How does a binder grip a surface made largely of flexible methionines, leucines and small alanines, with glutamines and a few charges scattered among them? That is the problem posed by this mostly helical site on the bacterial nucleoid-associated protein bll8115.

Here is the target: MADFLGMMKQAAQLQSKMQEMQDALGNVEVEGISGGGLVVVRMTAKMDVKGVKIDPSLMKAEEREVLEDLLVTALGDARRKAEAAVQEKMQSLTGGLGLPPGLFGQ

We start from an 80-residue minibinder that meets it with two helices: SEAEIERRIRALERGLRREFDAFIRRVKRQFAADSPAVPDPDSYDARWLRLMVRMLYRMFRANMNEAVKELREELRAEMQ

Here is the predicted structure of the unmutated complex.
């Protein structure tokens, strides 16, 4: 018979590890960068924005549209990096538990 | 007969699916007890719960498909 008890143990391990990962993702930070460093956004893998650094050269009224564009770009970059960090952690989780490789992203 | 083999396999699948559904209900209850944001479907916690449940069912299905394949082969061999 298929090892149902083994499957349930594996399911409990996955559940436990995903819970631990949820807690840990709040401590994984990424930086979104635009304008060659003129705007830097710090963000956690949970998508919590931790800070924004803006080069003083952008702190003029005539630079408003450039600043807005660079903010959008830096936030987009941060989001992409945060998503990549989550995906990498998820792939490591399945590999470490011996789960089928198609479990994520299929 | 092939019909009897398939009937036995379907009955086994239904039983194991019921057990796994019960496990999932327990997971959902515990997660909601530990996370007051879960009732908001747009919250991070609610989205994480949905991801976790989806992953658990994918794992169940993959294991079940393999187990059924092996069992079917065994039952056919016994019919020889």
């Amino acid at each position: 018979m298929a090892d149902f008890l083994g499957m349930m143990k594996q399911a409990a391990q996955l559940q436990s590890k995903m819970q631990e990962m949820q807690d840990a993702l709040g401590n994984v930070e990424v930086e979104g960068i635009s304008g060659g460093g003129l705007v830097v956004v710090r963000m956690t893998a949970k998508m919590d924005v931790k800070g924004v650094k803006i080069d003083p050269s952008l702190m003029k009224a005539e630079e408003r549209e450039v600043l807005e564009d660079l903010l959008v770009t830096a936030l987009g970059d941060a989001r992409r990096k945060a998503e990549a960090a989550v995906q990498e952690k998820m792939q490591s989780l399945t590999g470490g538990l011996g789960l089928p490789p198609g479990l994520f992203g299929q | 007969s092939e019909a009897e083999i398939e009937r036995r396999i379907r009955a086994l699948e239904r039983g194991l699916r019921r057990e796994f559904d019960a496990f999932i209900r327990r997971v959902k209850r515990q997660f909601a007890a530990d996370s007051p944001a879960v009732p908001d479907p747009d919250s991070y916690d609610a989205r994480w719960l949905r991801l976790m449940v989806r992953m658990l069912y994918r794992m169940f299905r993959a294991n079940m498909n393999e187990a059924v394949k092996e069992l079917r082969e065994e039952l056919r061999a016994e019919m020889q």

Every structure here is computed, and every effect on binding is judged from the modelled interface rather than measured. Each design is compared with the working design, the best one so far.

We begin in the binder's second helix with p.Asn63Tyr, which is predicted to boost binding. The asparagine touches only the target's Met7. Tyrosine keeps that contact, reaches Asp3 and Phe4, and hydrogen bonds to the Phe4 backbone. A broad ring with a polar tip seems well suited to this end of the target helix, and the edit enters the working design.

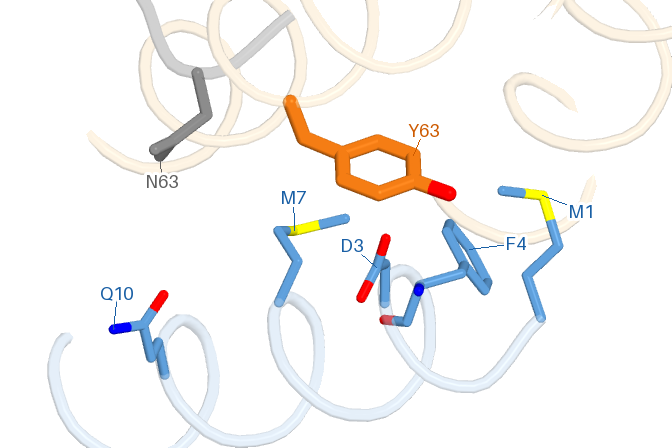
The edit p.Asn63Tyr is shown with the old side chain gray, the new one orange, and target residues including Asp3, Phe4 and Met7 blue. These views use one predicted model apiece and draw its polar contacts as dashes; the description keeps to bonds found in a majority of the models.

Two positions along, p.Asn65Arg leaves predicted binding essentially unchanged. Neither side chain makes a lasting contact with the target, which probably explains why the added length and charge matter so little. The working design stays as it is.

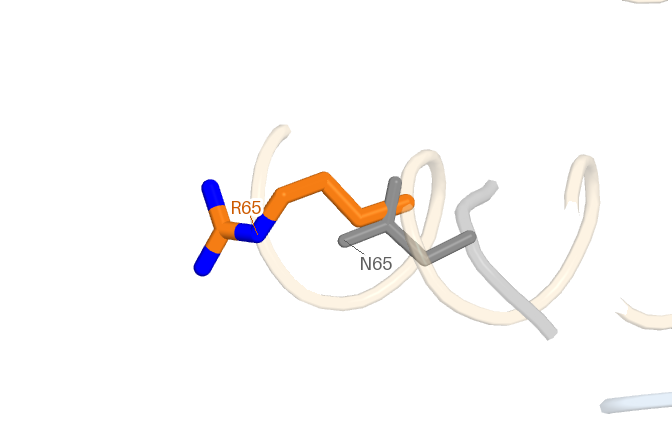
Here is p.Asn65Arg, with no target residue near enough to draw.

Now we pair p.Tyr44Phe with p.Asn65Arg, and the modelled interface improves. Tyr44, early in the binder's second helix, lies against the target's Lys46; phenylalanine touches Leu25 as well. The binder's Leu51 also picks up the target's Met90. Since the arginine is neutral alone, the likely cause is removal of the hydroxyl, letting the ring settle against nonpolar neighbours. Both edits are carried forward.

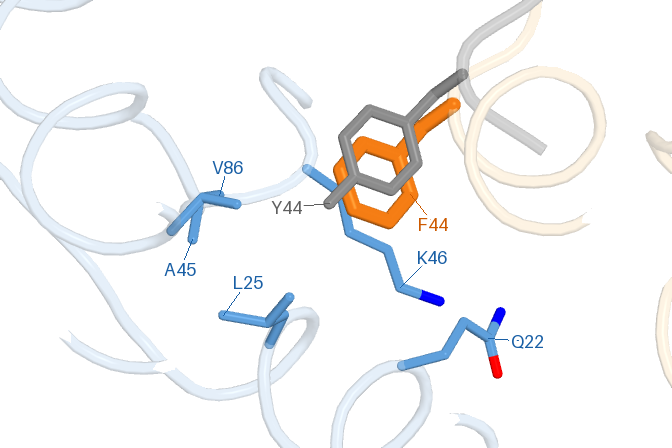
Target residues Leu25, Ala45, Lys46 and Val86 surround p.Tyr44Phe.

With p.Phe44Val and p.Phe60Ile, the predicted effect is strongly negative. These second-helix rings cover separate patches of the target, Phe44 at Leu25 and Lys46, and Phe60 at Phe4 and Met7. With smaller, branched replacements, the binder cannot be placed reliably. Lost packing is a plausible reason, though we cannot divide the blame. We keep both phenylalanines.

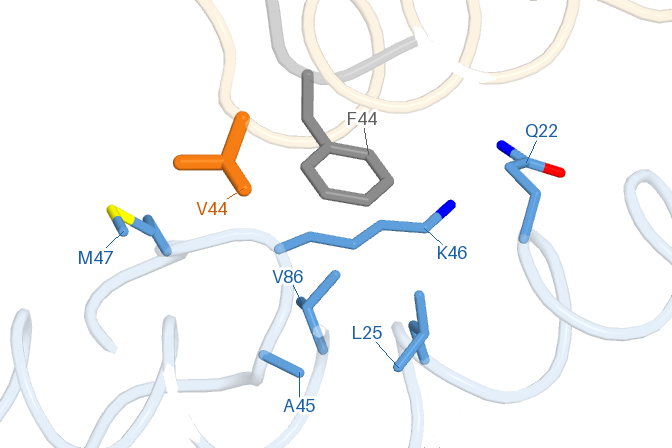
Laid onto the earlier design's pose, p.Phe44Val appears beside the target's Leu25, Lys46 and Val86.

The combination of p.Phe23Asn and p.Phe44Ile is expected to hurt badly. Phe23, in the binder's first helix, covers the target's Met8 and Ala11, a greasy patch that a short amide should suit poorly. Isoleucine keeps position 44 hydrophobic but lacks the flat face that meets Leu25 and Lys46. No trustworthy arrangement of the complex emerges to check either idea, and neither edit stays.

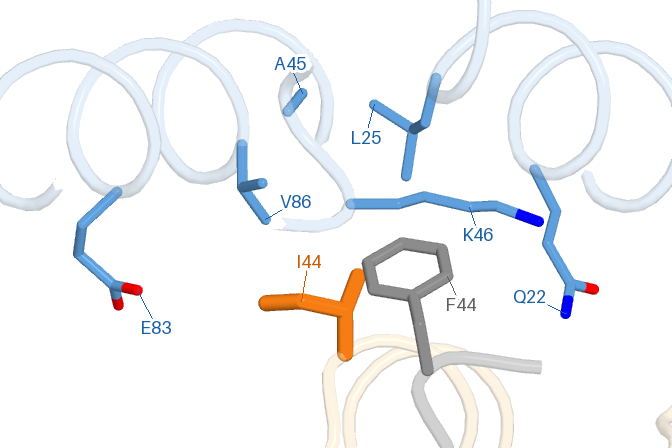
This view shows p.Phe44Ile with the target's Gln22, Leu25 and Lys46.

Next come p.Arg58Gly and p.Ala67Ser, both in the second helix, and the predicted effect is positive. The contacts do not explain it. Arg58 rests on the target's Leu103 and hydrogen bonds to the backbone of Gly102, Leu103 and Phe104, whereas glycine only grazes Leu103. Ala67 brushes the target's Ala2, and serine has no lasting partner. The binder's Phe31 also loses its packing against Gln19 and Gln22, and its Tyr63 loses a hydrogen bond to the Ala2 backbone. The pair joins the working design, with neither edit individually credited.

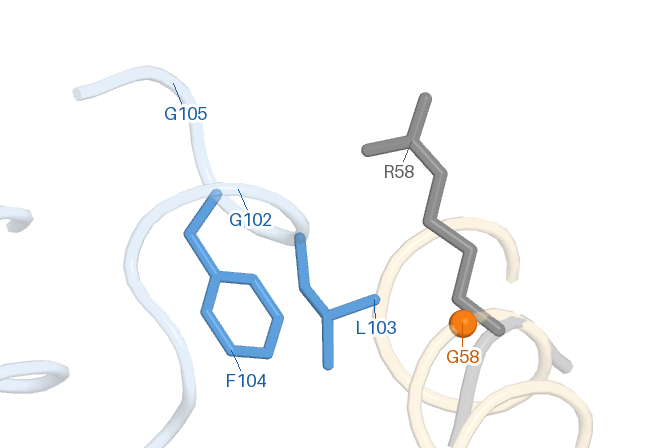
The target's Gly102, Leu103, Phe104 and Gly105 are drawn around p.Arg58Gly.

A design carrying p.Gln30Ser and p.Phe60Ile is predicted to diminish binding. Gln30, on the first helix, hydrogen bonds to the target's Gln15; serine, apparently too short for that, merely skims Gln19. Phe60 leans on the target's Phe4, while isoleucine finds no steady contact. New contacts from the binder's Leu12 to Met1 and its Phe20 to Phe4 seem insufficient compensation, and we drop both edits.

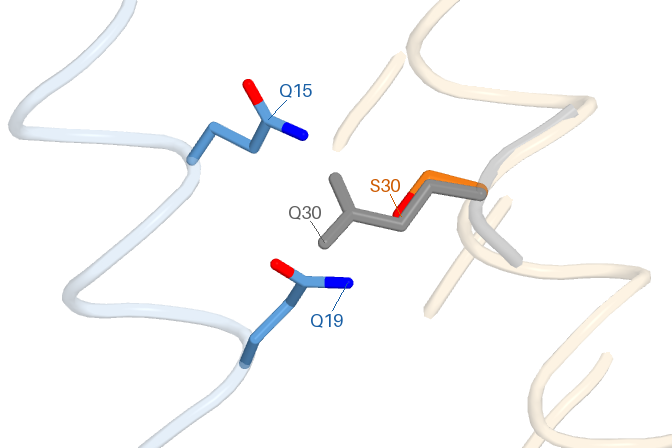
We see p.Gln30Ser near the target's Gln15 and Gln19.

When the neighbouring edits p.Phe44Asp and p.Asp45Ser are made, the modelled interface deteriorates sharply. Aspartate at 44 loses the target's Leu25 and hardly reaches Lys46, despite their opposite charges. Serine at 45 preserves a hydrogen bond to the target's Gln22 but gives up the salt bridge to Lys46. Either loss could matter, and the working design keeps Phe44 and Asp45.

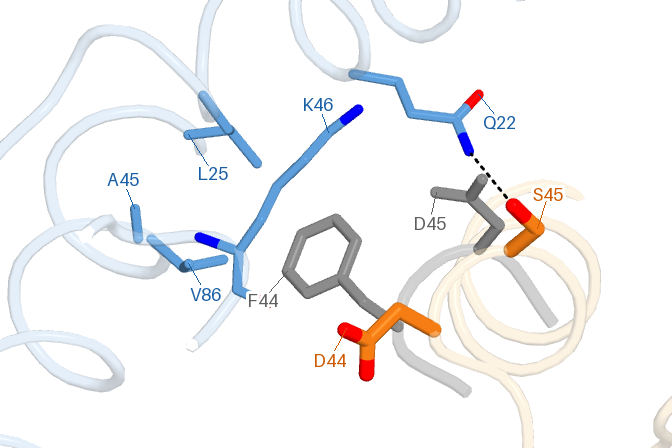
Both p.Phe44Asp and p.Asp45Ser appear with the target's Gln22, Leu25 and Lys46.

For p.Phe31Leu with p.Trp48Tyr, the predicted effect is roughly neutral. Trp48, on the second helix, nestles among the target's Met18, Met21, Gln22, Leu25 and Met90 and hydrogen bonds to the Met18 backbone. Tyrosine retains all of this except Leu25, suggesting that another aromatic donor can do the job. On the first helix, leucine trades a faint touch of Gln22 for packing against Gln19. Elsewhere, the binder's Phe20 gains Ala11 and its Leu56 gains Gln15. The working design is unchanged.

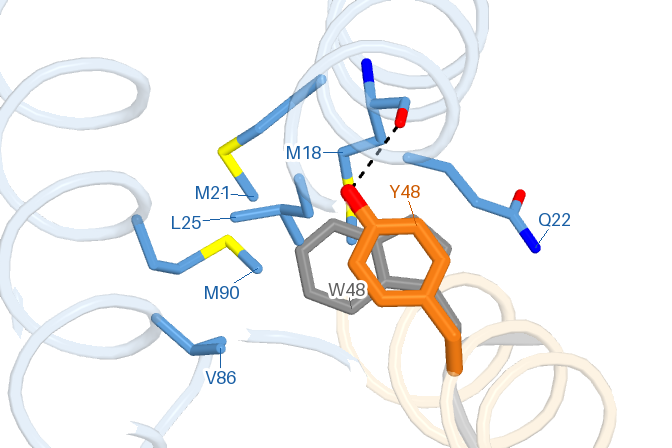
Around p.Trp48Tyr lie the target's Met18, Met21, Gln22, Leu25 and Met90.

Together, p.Phe60Ile and p.Tyr63Asn are predicted to diminish binding greatly. Both original rings meet the target's Phe4, and Tyr63 adds its backbone hydrogen bond and contacts with Asp3 and Met7. Without them, the model finds no dependable placement for the binder. That fits the earlier preference for tyrosine over asparagine, although the isoleucine may contribute too. Both rings remain.

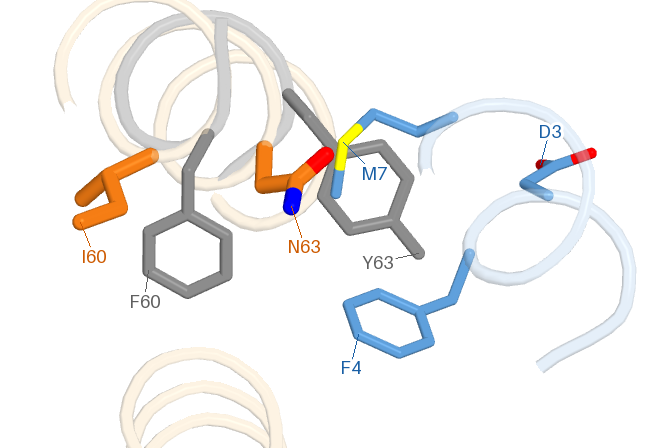
The edits p.Tyr63Asn and p.Phe60Ile are overlaid on the earlier design's pose, beside the target's Asp3, Phe4 and Met7.

We turn to p.Phe23Val and p.Gly58Leu, a pair that is expected to hurt. Phe23 spans the target's Met8, Ala11 and Ala12, but valine reaches only Met8, and the binder's Phe60 also slips off Phe4. Leucine at 58 makes just the glancing contact with Leu103 that glycine does. The contacts suggest that the small alanines need a large partner to cover them, though position 23 is not tested alone. We take neither edit.

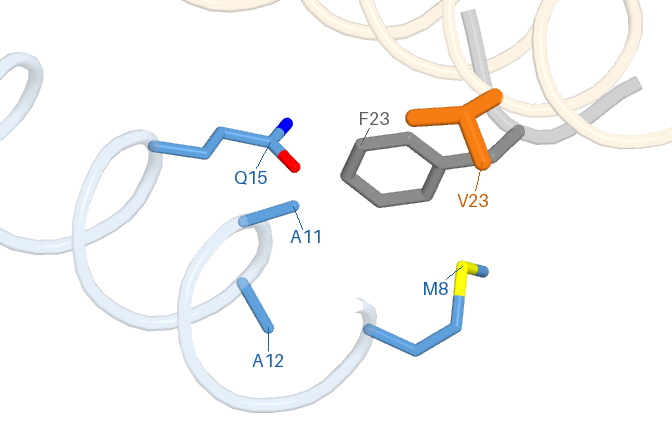
Here p.Phe23Val faces the target's Met8, Ala11, Ala12 and Gln15.

After p.Met55Ile and p.Gly58Lys, the modelled interface holds about level. Met55, midway along the second helix, contacts the target's Leu14, Met18, Met90 and Phe104. Isoleucine exchanges Met90 for Leu103 and keeps the rest, so this hollow appears to accept more than one hydrophobic shape. Lysine lies along the target's Leu103 and Gln106, making more contact than glycine. With no net advantage, the pair is left behind.

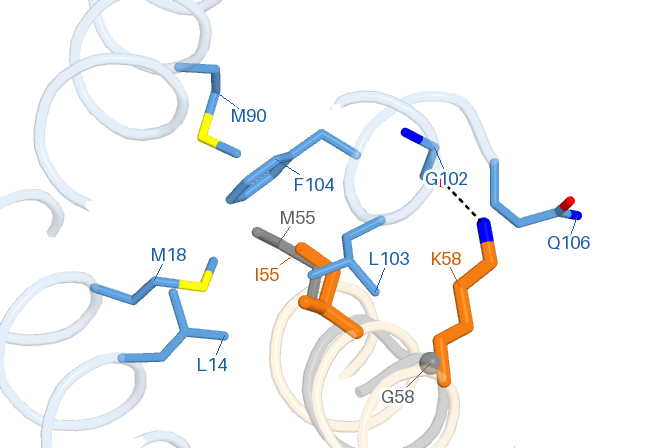
The edits p.Met55Ile and p.Gly58Lys are drawn with the target's Leu14, Met18, Leu103, Phe104 and Gln106.

On its own, p.Leu56Asp has a strongly negative predicted effect. Leu56 sits in the middle of the second helix's binding face, against the target's Ala11 and Leu14. With aspartate, the binder's position becomes uncertain. Burying a carboxylate strips away its water, and these nonpolar neighbours offer nothing in return, which is the likely penalty. Leucine stays.

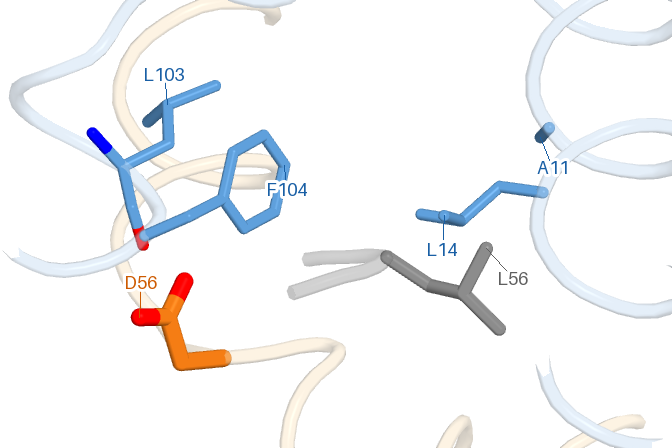
Placed on the earlier design's pose, p.Leu56Asp is shown with the target's Ala11, Leu14, Leu103 and Phe104.

Combining p.Phe44Tyr with p.Met55Asn is expected to hurt severely. Tyrosine keeps the target's Lys46 but loses Leu25, and the binder's Asp45 loses its salt bridge. Where methionine fills the hydrophobic hollow, asparagine only brushes Leu14, Met90 and Leu103. Both edits put polar groups against greasy surfaces, so each may carry a cost. Neither is retained.

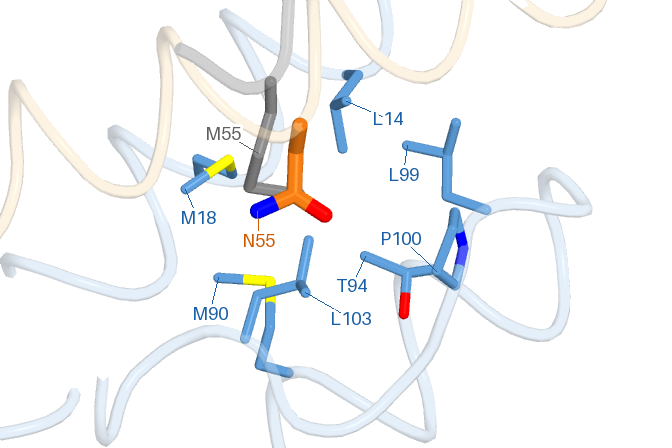
The target's Leu14, Met18, Met90 and Leu103 frame p.Met55Asn.

On the first helix, p.Phe23Tyr and p.Phe31Met make little difference to predicted binding. Tyrosine still covers the target's Met8 and Ala11, loses Ala12, and adds hydrogen bonds to Gln15 and the Ala11 backbone. Those bonds may only repay the cost of taking the hydroxyl out of water. Position 31 stays peripheral, with phenylalanine grazing Gln22 and methionine grazing Gln19 and Gln22. The working design stands.

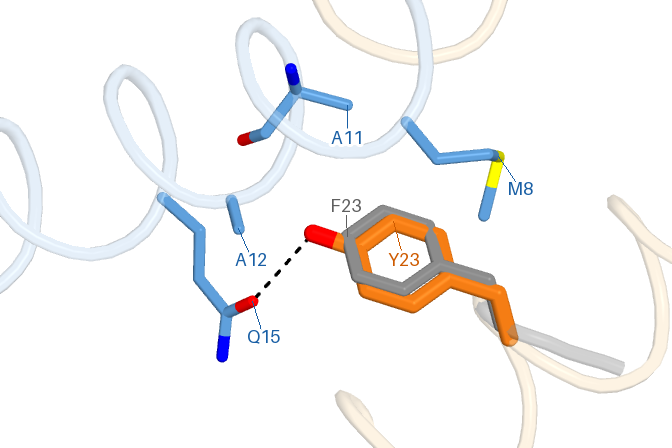
This close-up places p.Phe23Tyr by the target's Met8, Ala11, Ala12 and Gln15.

With p.Leu16Arg and p.Trp48Lys, the modelled interface deteriorates drastically. Leu16, on the first helix, touches the target's Met1 and Phe4; arginine keeps only Phe4. Lysine at 48 retains just Gln22 from the tryptophan's broad footprint and loses the backbone hydrogen bond. The binder's Leu51, Met55 and Phe60 also lose Met18, Met90 and Phe4, respectively, although its Tyr63 gains Ala2. Charge in place of hydrophobic bulk probably loosens the whole face, and both edits are set aside.

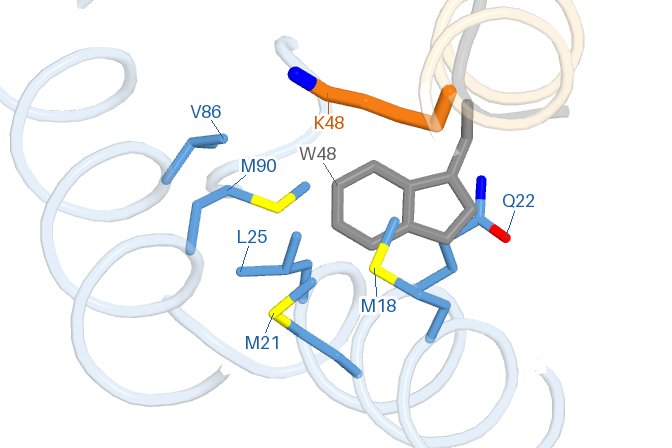
We see p.Trp48Lys among the target's Met18, Met21, Gln22, Leu25 and Met90.

The best design overall carries p.Tyr44Phe, p.Arg58Gly, p.Asn63Tyr, p.Asn65Arg and p.Ala67Ser. Its interface is confidently modelled, and it is predicted to bind far better than the start.

Its sequence is: SEAEIERRIRALERGLRREFDAFIRRVKRQFAADSPAVPDPDSFDARWLRLMVRMLYGMFRAYMRESVKELREELRAEMQ

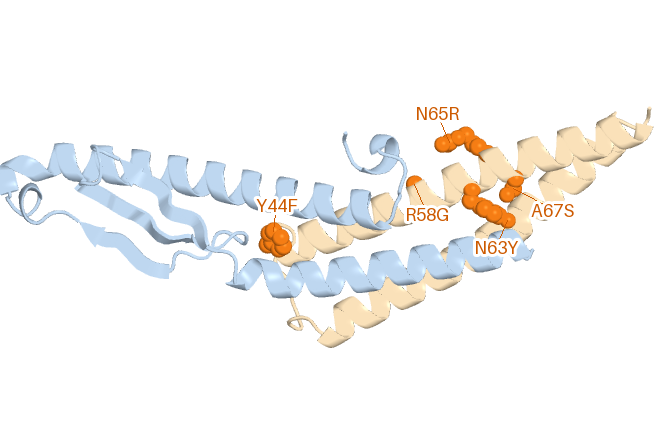
The whole final complex shows the target in pale blue and the binder in pale orange, with side chains that differ from the start as orange spheres.

So what does this target want? The predictions favor a long hydrophobic face with aromatic rings at both ends. At one end, the binder's Tyr63 and Phe60 gather around the target's Phe4, supported by Leu16, and the tyrosine has the clearest individual evidence. At the other, binder position 44 does best with phenylalanine against Leu25 and Lys46, while 48 suits an aromatic donor to the Met18 backbone. Between them, the models favor a ring at 23 over the target's alanines and nonpolar side chains at 55 and 56 against Leu14. The binder's Gln30 and Asp45 supply polar contacts where the target offers partners, while positions 31, 58 and 65 appear more permissive.

The predictions argue against burying charge at 56. From paired edits, they also caution against polar or charged replacements for the hydrophobic residues at 16, 48 and 55 that cannot preserve their packing, and against trading the rings at 23, 44, 60 and 63 for smaller side chains.